# A minibinder against Cys-tRNA(Pro)/Cys-tRNA(Cys) deacylase

We begin with an 80-residue minibinder that rests three helices and a loop against its target, the bacterial Cys-tRNA(Pro)/Cys-tRNA(Cys) deacylase. Every structure and outcome here is computed, and nothing has been measured in an assay.

Here is the target: MDTVRETTSAIKLLEQENIPYTLHSYPTENGPVAAVDVAAYFGYAPERLFKTLVTSDHKGGYYVFCLPAEKRMDLKKAASVVGVKNLQMLKPEIFEELTGYTHGGCSPFGLRTKLPIYVDHSANNWDAIYVSGGKVGYLVEVQPKVLENLVDAQYAEFTK

And here is the starting binder: SDEALINIQFQEPPEAERLSILVQLLFIQLPILIEEYKKHRGSKKKSAKYARQIKRVIALIKKVKPELPEAIKKEEEENQ

Predicted starting complex, target first:
């Protein structure tokens, strides 16, 4: 019996653009897994596992931030980076419609809507980083420059 | 609050639930790593990699579940 790997918009984009990547999966049947525990499960330094958060400026602007799982976003710094007065986390009600992903499965790759993407500058310290593979339980391992080259991500400082 | 919304987007469950889920994942992972270790005994590099991962997983189980079953300890000894 053939096993069919579930694809995602993120995986489709990486495949279509012939981007070298490695897919990692972890069990999800026992409940949601915190990103720091995903890193512990794989034995990765938490500094290499990047979470994807989405924010709103309340004026129709939406901004995506990728940062290490061990760090926290500083919303005031993030607002300064994108050039707006205030940012808040995107409300759950519109998250999936806007991004095409569930909260725990949001990848910077293959977003339904083209949004500005900012990545913590520490990504450049590593030859590979891990981001969501587009569904809960999937991680993709890619070179950091893929974010800049494929999805026009900008490196910045917005963590505390 | 924005902290609550960050936790929702990041899927961070309450601490007790988080640790229970992590322990369950580590118990799933351990036999997989042991099988990979045995499968790659012919490669010094790969077998050493899996041995390190097994030691890491066992140490983490012991850290987060202080009442670790004796069966896990016995299995560790049989695979060294």
């Amino acid at each position: 019996m053939d096993t069919v790997r579930e694809t995602t918009s993120a995986i489709k984009l990486l495949e279509q653009e012939n981007i070298p990547y490695t897919l990692h999966s972890y069990p999800t049947e026992n409940g949601p897994v915190a990103a720091v525990d995903v890193a512990a499960y794989f034995g990765y330094a938490p500094e290499r596992l990047f979470k994807t958060l989405v924010t709103s400026d309340h004026k129709g602007g939406y901004y995506v931030f990728c940062l290490p799982a061990e760090k926290r976003m500083d919303l005031k710094k993030a607002a300064s980076v994108v050039g707006v007065k205030n940012l808040q986390m995107l409300k759950p009600e519109i998250f999936e419609e806007l991004t095409g992903y569930t909260h725990g499965g949001c990848s910077p790759f293959g977003l339904r809507t083209k949004l500005p993407i900012y990545v913590d500058h520490s990504a450049n310290n590593w030859d590979a980083i891990y981001v969501s593979g587009g569904k809960v339980g999937y991680l993709v391992e890619v070179q950091p420059k893929v974010l800049e080259n494929l999805v026009d991500a900008q490196y910045a400082e917005f963590t505390k | 609050s924005d902290e609550a919304l960050i936790n929702i987007q990041f899927q961070e469950p309450p601490e007790a639930e988080r640790l229970s889920i992590l322990v369950q994942l580590l118990f799933i992972q351990l036999p997989i790593l042991i099988e990979e270790y045995k499968k790659h005994r012919g490669s010094k590099k790969k077998s050493a990699k899996y041995a390190r991962q097994i030691k890491r997983v066992i140490a983490l189980i012991k850290k987060v579940k202080p009442e670790l079953p004796e069966a896990i300890k016995k299995e560790e000894e049989e695979n060294q």

On the binder's first helix, Asp2, Leu5 and Ile6 gather around target Met89. Glu3 forms a salt bridge with target Arg72, and Gln9 hydrogen bonds to the backbone of target Val54 and Leu90. The second helix lies across target Pro27, Pro32 and Tyr41, with its Arg18 paired to target Asp37. The third helix brings Arg56 and Leu60 up to target Ala40.

We compare each design with the best so far, which we call the reference. At first, that is the starting binder.

## Around the target's Ala40, Tyr41 and Arg72

The E3D, L60K variant of this binder is predicted to bind less tightly than the reference. One substitution shortens the acid that reaches target Arg72, and the other puts a charge where leucine covers target Ala40. Either could hurt, but the variant has no reliable placement on the target, and we cannot separate them.

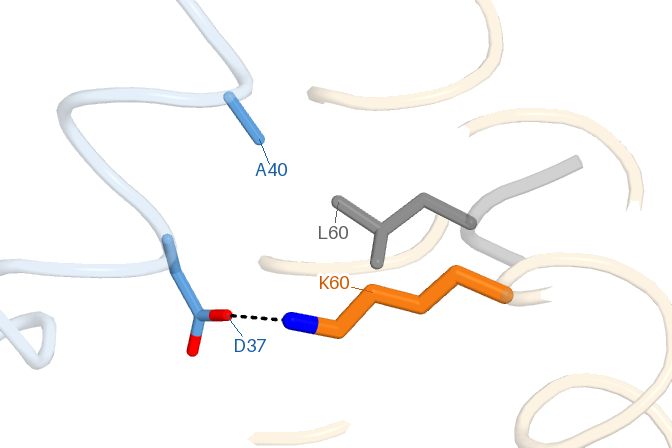
L60K beside target Asp37 and Ala40, with the old side chain in gray, the new one in orange and target residues in blue. Each close-up shows one of several predicted models, with close polar atoms joined by dashes; the text follows the consensus of the predictions, so the two can differ.

The binder bearing Q29N is expected to stick less well than the reference. Its original glutamine lies against target Tyr41 and hydrogen bonds to that residue's backbone. Asparagine offers the same amide on an arm one carbon shorter, so it may fall short, although the new pose is too uncertain to confirm this.

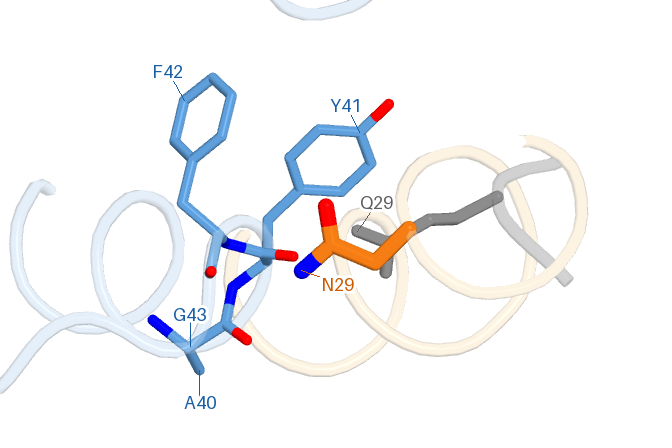
Q29N laid onto the reference pose, near target Ala40, Tyr41, Phe42 and Gly43.

For the E3D, R56K variant, predicted binding probably deteriorates. Both charges survive, but aspartate has less reach toward target Arg72, and lysine lacks the branched head that arginine offers to the backbone of target Ala40 and Tyr41. No dependable pose emerges, so we can only infer that keeping the charges is not enough.

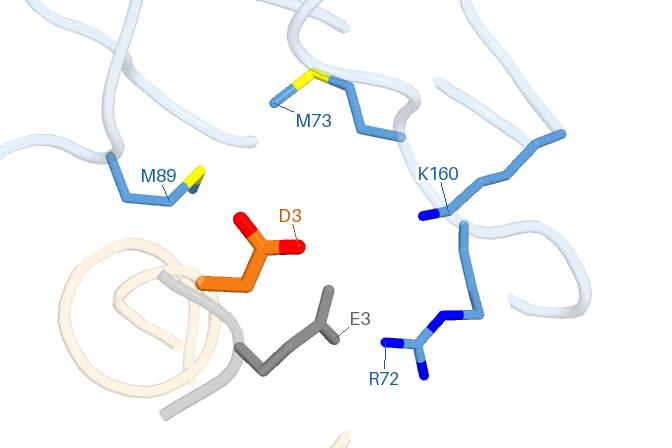
E3D laid onto the reference pose, near target Arg72, Met73 and Met89.

The E12A, L25I variant is predicted to hold the target less tightly than the reference. Binder Glu12 has no steady partner, whereas Leu25 nestles among target Pro27, Val33 and Tyr41. Isoleucine branches closer to the backbone and might fit poorly there, but its placement is unresolved, and the loop substitution could matter too.

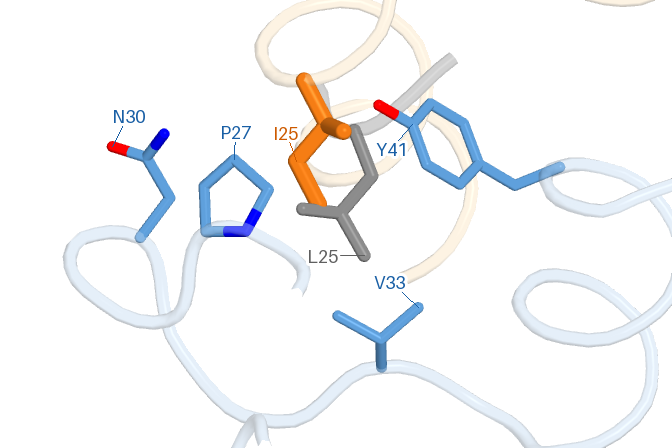
L25I among target Pro27, Asn30, Val33 and Tyr41.

## The binder's first helix

The binder bearing D2N sticks worse than the reference in the prediction. Its Asp2 had touched target Leu75, Gln88 and Met89, with a hydrogen bond to the Met89 backbone. Asparagine is similar in size, which points to charge or hydrogen bonding, though we have no trustworthy pose to check.

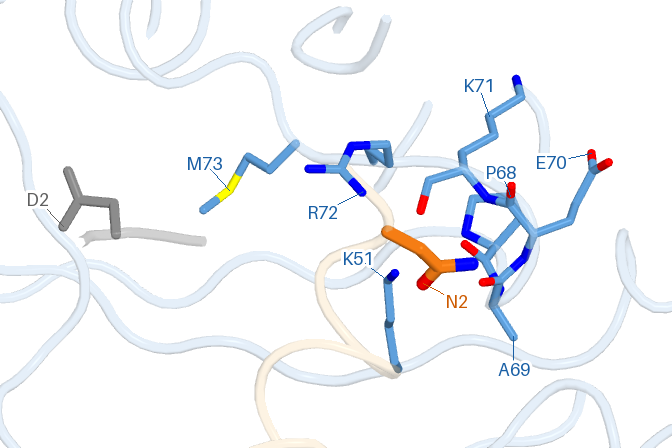
D2N laid onto the reference pose, with target Lys51 and the stretch from Pro68 to Met73.

For the L5K, R56A variant, computed binding probably weakens. Lysine brings a charge to the nonpolar surface of target Met89 and Pro92, while the alanine side chain cannot hydrogen bond to the backbone of target Ala40 and Tyr41. Both are plausible costs, and the uncertain structure cannot tell us which matters.

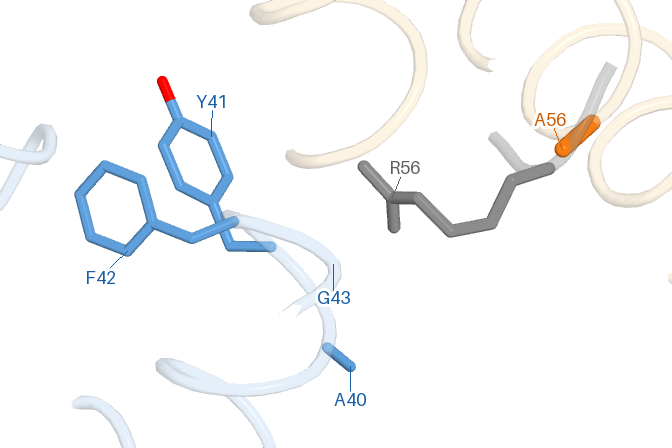
R56A laid onto the reference pose, near target Ala40, Tyr41 and Gly43.

The Q9R, Q24V variant is predicted to bind less tightly than the reference. A long, charged arginine replaces the amide that bonds to target Val54 and Leu90. Valine, a poor helix former, replaces the glutamine beside target Asn30. Where either new side chain settles remains unclear.

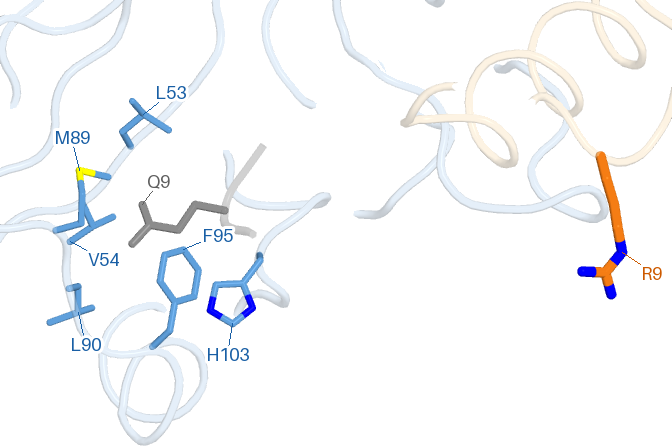
Q9R laid onto the reference pose, near target Val54, Leu90, Phe95 and His103.

The binder bearing E3W and Q11S is expected to stick worse than the reference. Tryptophan cannot keep the salt bridge to target Arg72, and serine offers less surface to target Pro32 and Gly104. Without a reliable pose, neither substitution can take the blame alone.

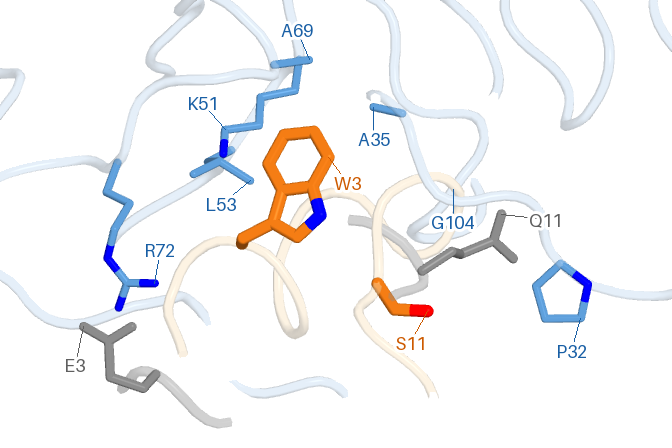
E3W and Q11S laid onto the reference pose, with target Pro32, Lys51, Arg72 and Gly104.

For the L5A variant, predicted binding probably improves. Leucine had rested on target Met89 and Pro92, while alanine only grazes target His103. The binder shifts, and its Gln9 gains a hydrogen bond to target Tyr26 and packing against Gly104 and Val136. Its bond to target Leu90 goes, as do the binder's salt bridge to Arg72 and contact with Leu75. Perhaps the smaller side chain lets the helix settle more comfortably. We carry L5A forward in the new reference.

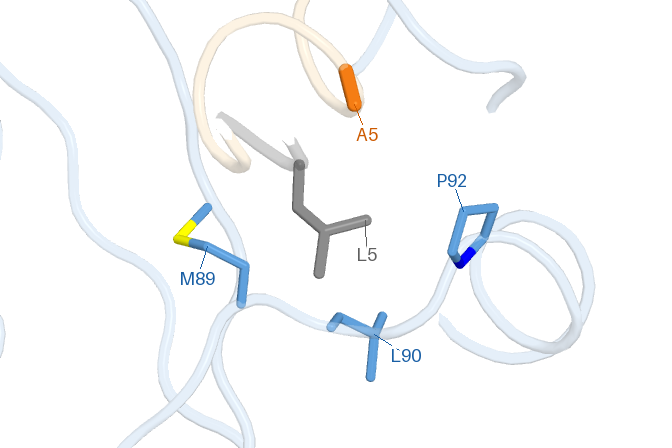
L5A beside target Met89, Leu90 and Pro92.

The Q9N variant is predicted to bind less tightly than this new reference. Glutamine reaches target Tyr26, Gly104 and Val136, but asparagine finds no lasting partner. Since the amide is retained, lost reach is the likely explanation.

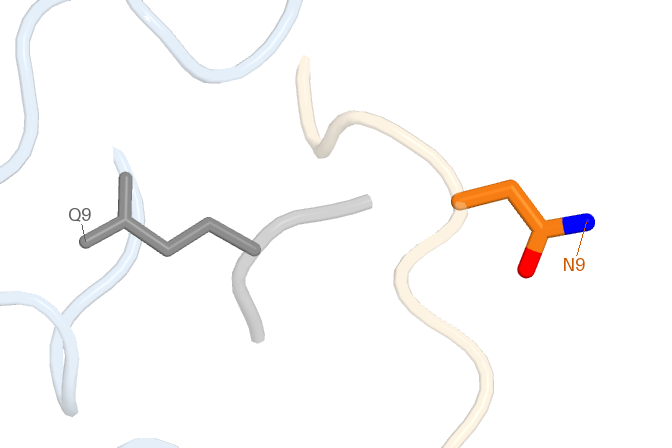
Q9N with the old binder laid onto the new pose, and no target residue close enough to draw.

## The helices facing target Ala40 and Tyr41

The binder bearing L60Y is expected to stick far worse than the reference. Leucine sits against target Ala40, on a helix that may leave little room for a rigid aromatic ring. That is an inference, because the variant cannot be placed with confidence.

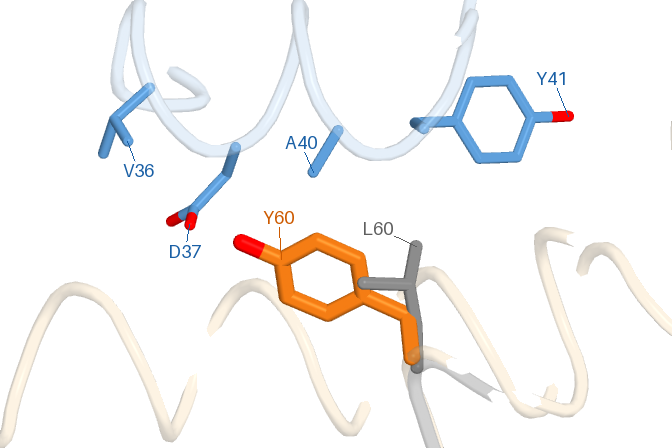
L60Y laid onto the reference pose, near target Val36, Asp37, Ala40 and Tyr41.

For the L26A variant, computed binding probably deteriorates sharply. In the reference, binder Leu26 leans on target Tyr41. Alanine would remove most of that hydrophobic surface, and no convincing pose remains.

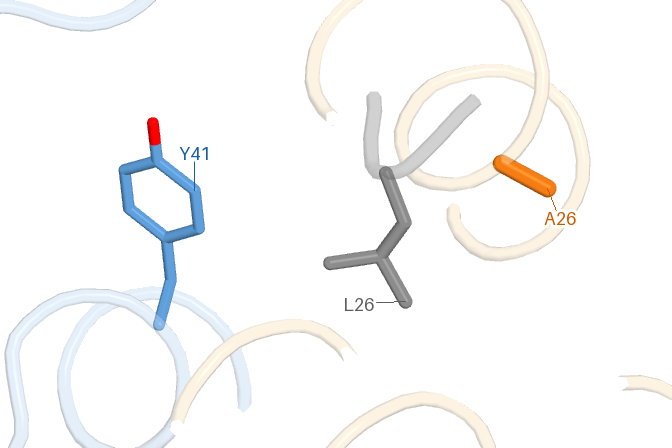
L26A laid onto the reference pose, beside target Tyr41.

The L26M variant is predicted to bind far less tightly than the reference. Methionine is hydrophobic and long enough to reach target Tyr41, yet the pose is again unresolved. Together, these two designs suggest that leucine's branched shape matters, either against the target or within the binder's own fold.

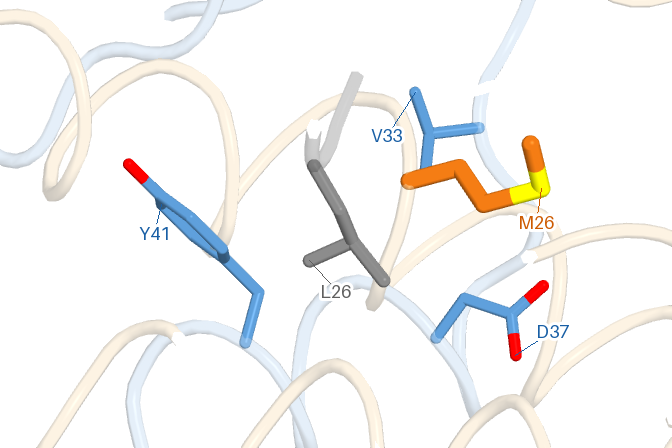
L26M laid onto the reference pose, near target Val33, Asp37 and Tyr41.

## The first two helices and their connecting loop

The binder bearing I6K is expected to stick less well than the reference. Isoleucine contacts target Met89 and Phe95, and its backbone bonds to that of target Gly104. Lysine keeps none of this, plausibly because a charge suits this greasy patch poorly. The binder shifts, and its Gln9 trades target Tyr26 and Val136 for a bond to the backbone of Thr52.

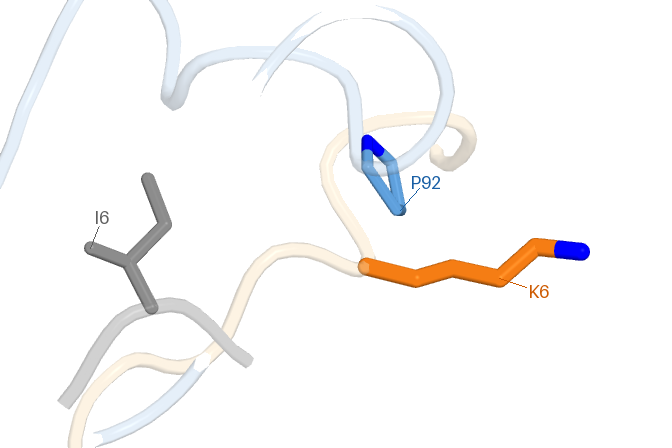
I6K near target Pro92, with the old binder laid onto the new pose.

For the Q11G, Q29R variant, predicted binding probably improves greatly. Binder Gln11 had only brushed target Pro32 and Ala34, whereas glycine makes a backbone-to-backbone hydrogen bond with target Val33, perhaps because the loop can bend more freely. Binder Gln29 had touched target Pro27 and Tyr41 and hydrogen bonded to the tyrosine. Arginine bonds to the Tyr41 backbone and lies along both Tyr41 and Phe42.

Elsewhere, binder Asn7 meets target Leu53, while Gln9 leaves target Tyr26 and Val136, and Leu60 leaves target Ala40. We cannot divide the credit between the substitutions, and both join L5A in the reference.

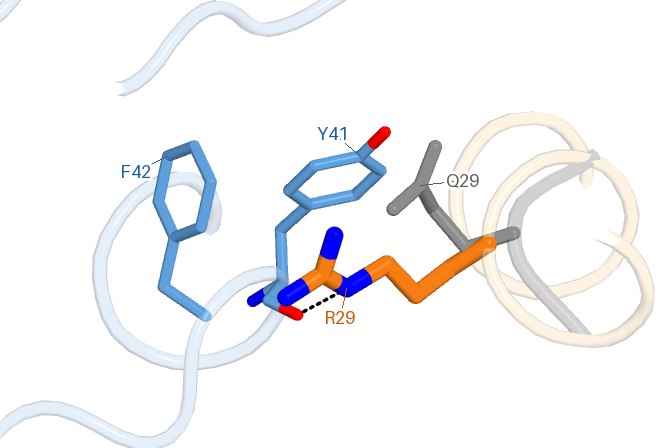
Q29R beside target Tyr41 and Phe42, with the old binder laid onto the new pose.

The I21N variant is predicted to bind far less tightly than the reference. Isoleucine has no steady target contact at this stage, while asparagine touches target Gly31 and bonds to the backbone of Pro32, so the local contacts do not explain the loss. The binder also shifts, gaining some first-helix contacts while its Glu3 loses target Lys51, Leu53 and Arg72. A new hydrogen bond need not mean a better design.

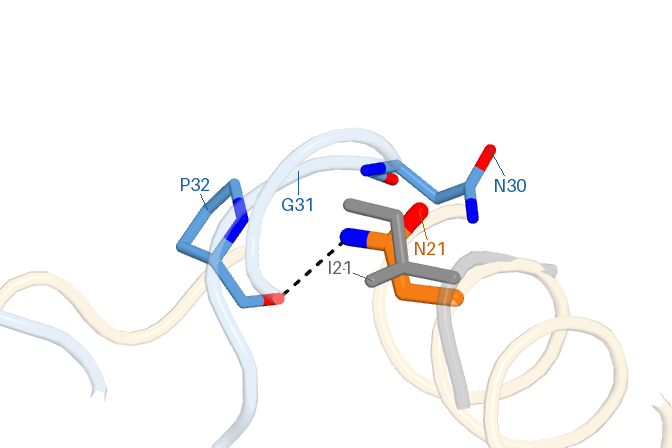
I21N near target Asn30, Gly31 and Pro32, with the old binder laid onto the new pose.

The binder bearing I6Q is expected to stick about as well as the reference. Glutamine keeps isoleucine's contact with target Met89, adds Leu53, Val54 and Phe95, and bonds to the backbone of target Val54 and Leu90. Binder Asn7, however, loses target Leu53. That loss, or the cost of burying an amide, may offset the gains. We keep Ile6.

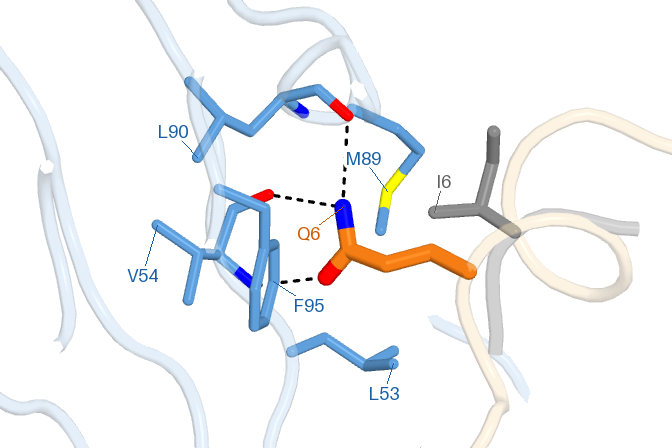
I6Q among target Leu53, Val54, Met89, Leu90 and Phe95.

For the R29K variant, computed binding probably falls steeply. Lysine preserves the charge, the packing on target Tyr41 and the bond to its backbone, and binder Leu60 regains target Ala40. The contact with target Phe42 disappears, which seems little to explain so large a drop. Arginine's flat, hydrogen-bonding head may simply fit this helix end better.

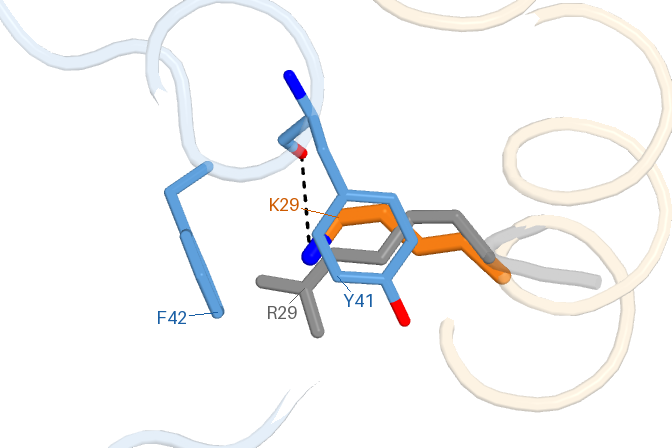
R29K beside target Tyr41 and Phe42.

The F10A variant is predicted to bind more tightly than the reference. Phenylalanine had pressed against target Ala35, Val38, Leu49 and Ala69, while alanine only skims target Lys51, Leu53 and Gly104. As the binder shifts, its Asp2 meets target Leu75, its Ala5 meets Met89 and its Gln9 meets Leu53. Its Glu3 gives up a salt bridge to target Lys51 and packing on Leu53 and Arg72. Removing bulk may again help the whole helix settle, and we keep F10A.

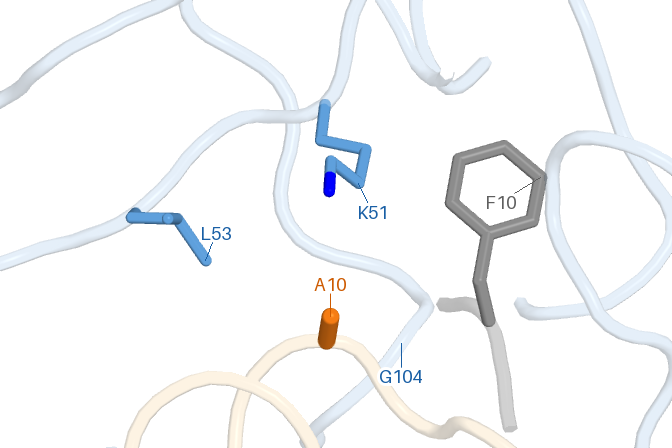
F10A near target Lys51, Leu53 and Gly104, with the old binder laid onto the new pose.

## The interface as a whole

The best design overall carries L5A, F10A, Q11G and Q29R. It is predicted to bind far better than the starting binder, and its interface is modelled with confidence.

Here is its sequence: SDEAAINIQAGEPPEAERLSILVQLLFIRLPILIEEYKKHRGSKKKSAKYARQIKRVIALIKKVKPELPEAIKKEEEENQ

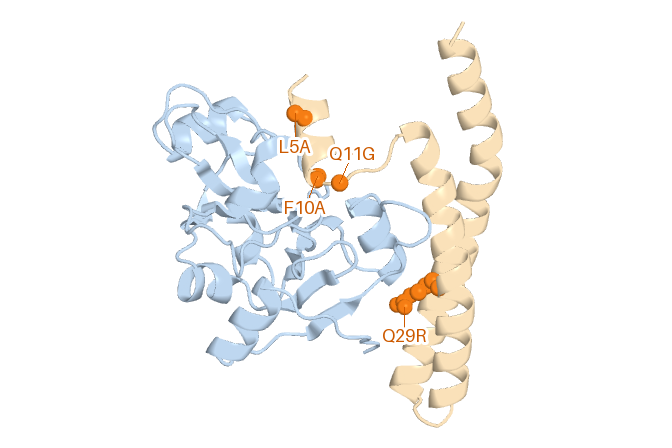
The whole final complex, with the target in pale blue, the binder in pale orange and the side chains that differ from the start as orange spheres.

So what does this target want? On the binder's first helix, the predictions favor small side chains at positions 5 and 10 and glutamine at 9. That glutamine ends up among target Leu53, Met89, Phe95 and His103, bonding to the backbone of Val54 and Gly104. Position 6 accepts isoleucine or glutamine against target Met89, while the acidic Asp2 and Glu3 meet target Leu75 and Arg72, respectively.

The predictions also favor glycine at 11 with arginine at 29, introduced as a pair. In the final loop, Glu12 and Pro13 lie against target Ala34. On the second helix, Arg18 pairs with target Asp37, Gln24 bonds to target Asn30, and hydrophobic Ile21, Leu25 and Ile28 cover target Pro27, Pro32, Val33 and Tyr41. Binder Arg29 and Arg56 hold the backbone of target Tyr41 and Ala40.

As for what to avoid, the predictions count against asparagine at binder positions 2, 9, 21 and 29, lysine at 6 and 29, tyrosine at 60, and alanine or methionine in place of Leu26. Even conservative swaps can be costly, which suggests that this surface asks for a particular reach and shape as well as suitable chemistry.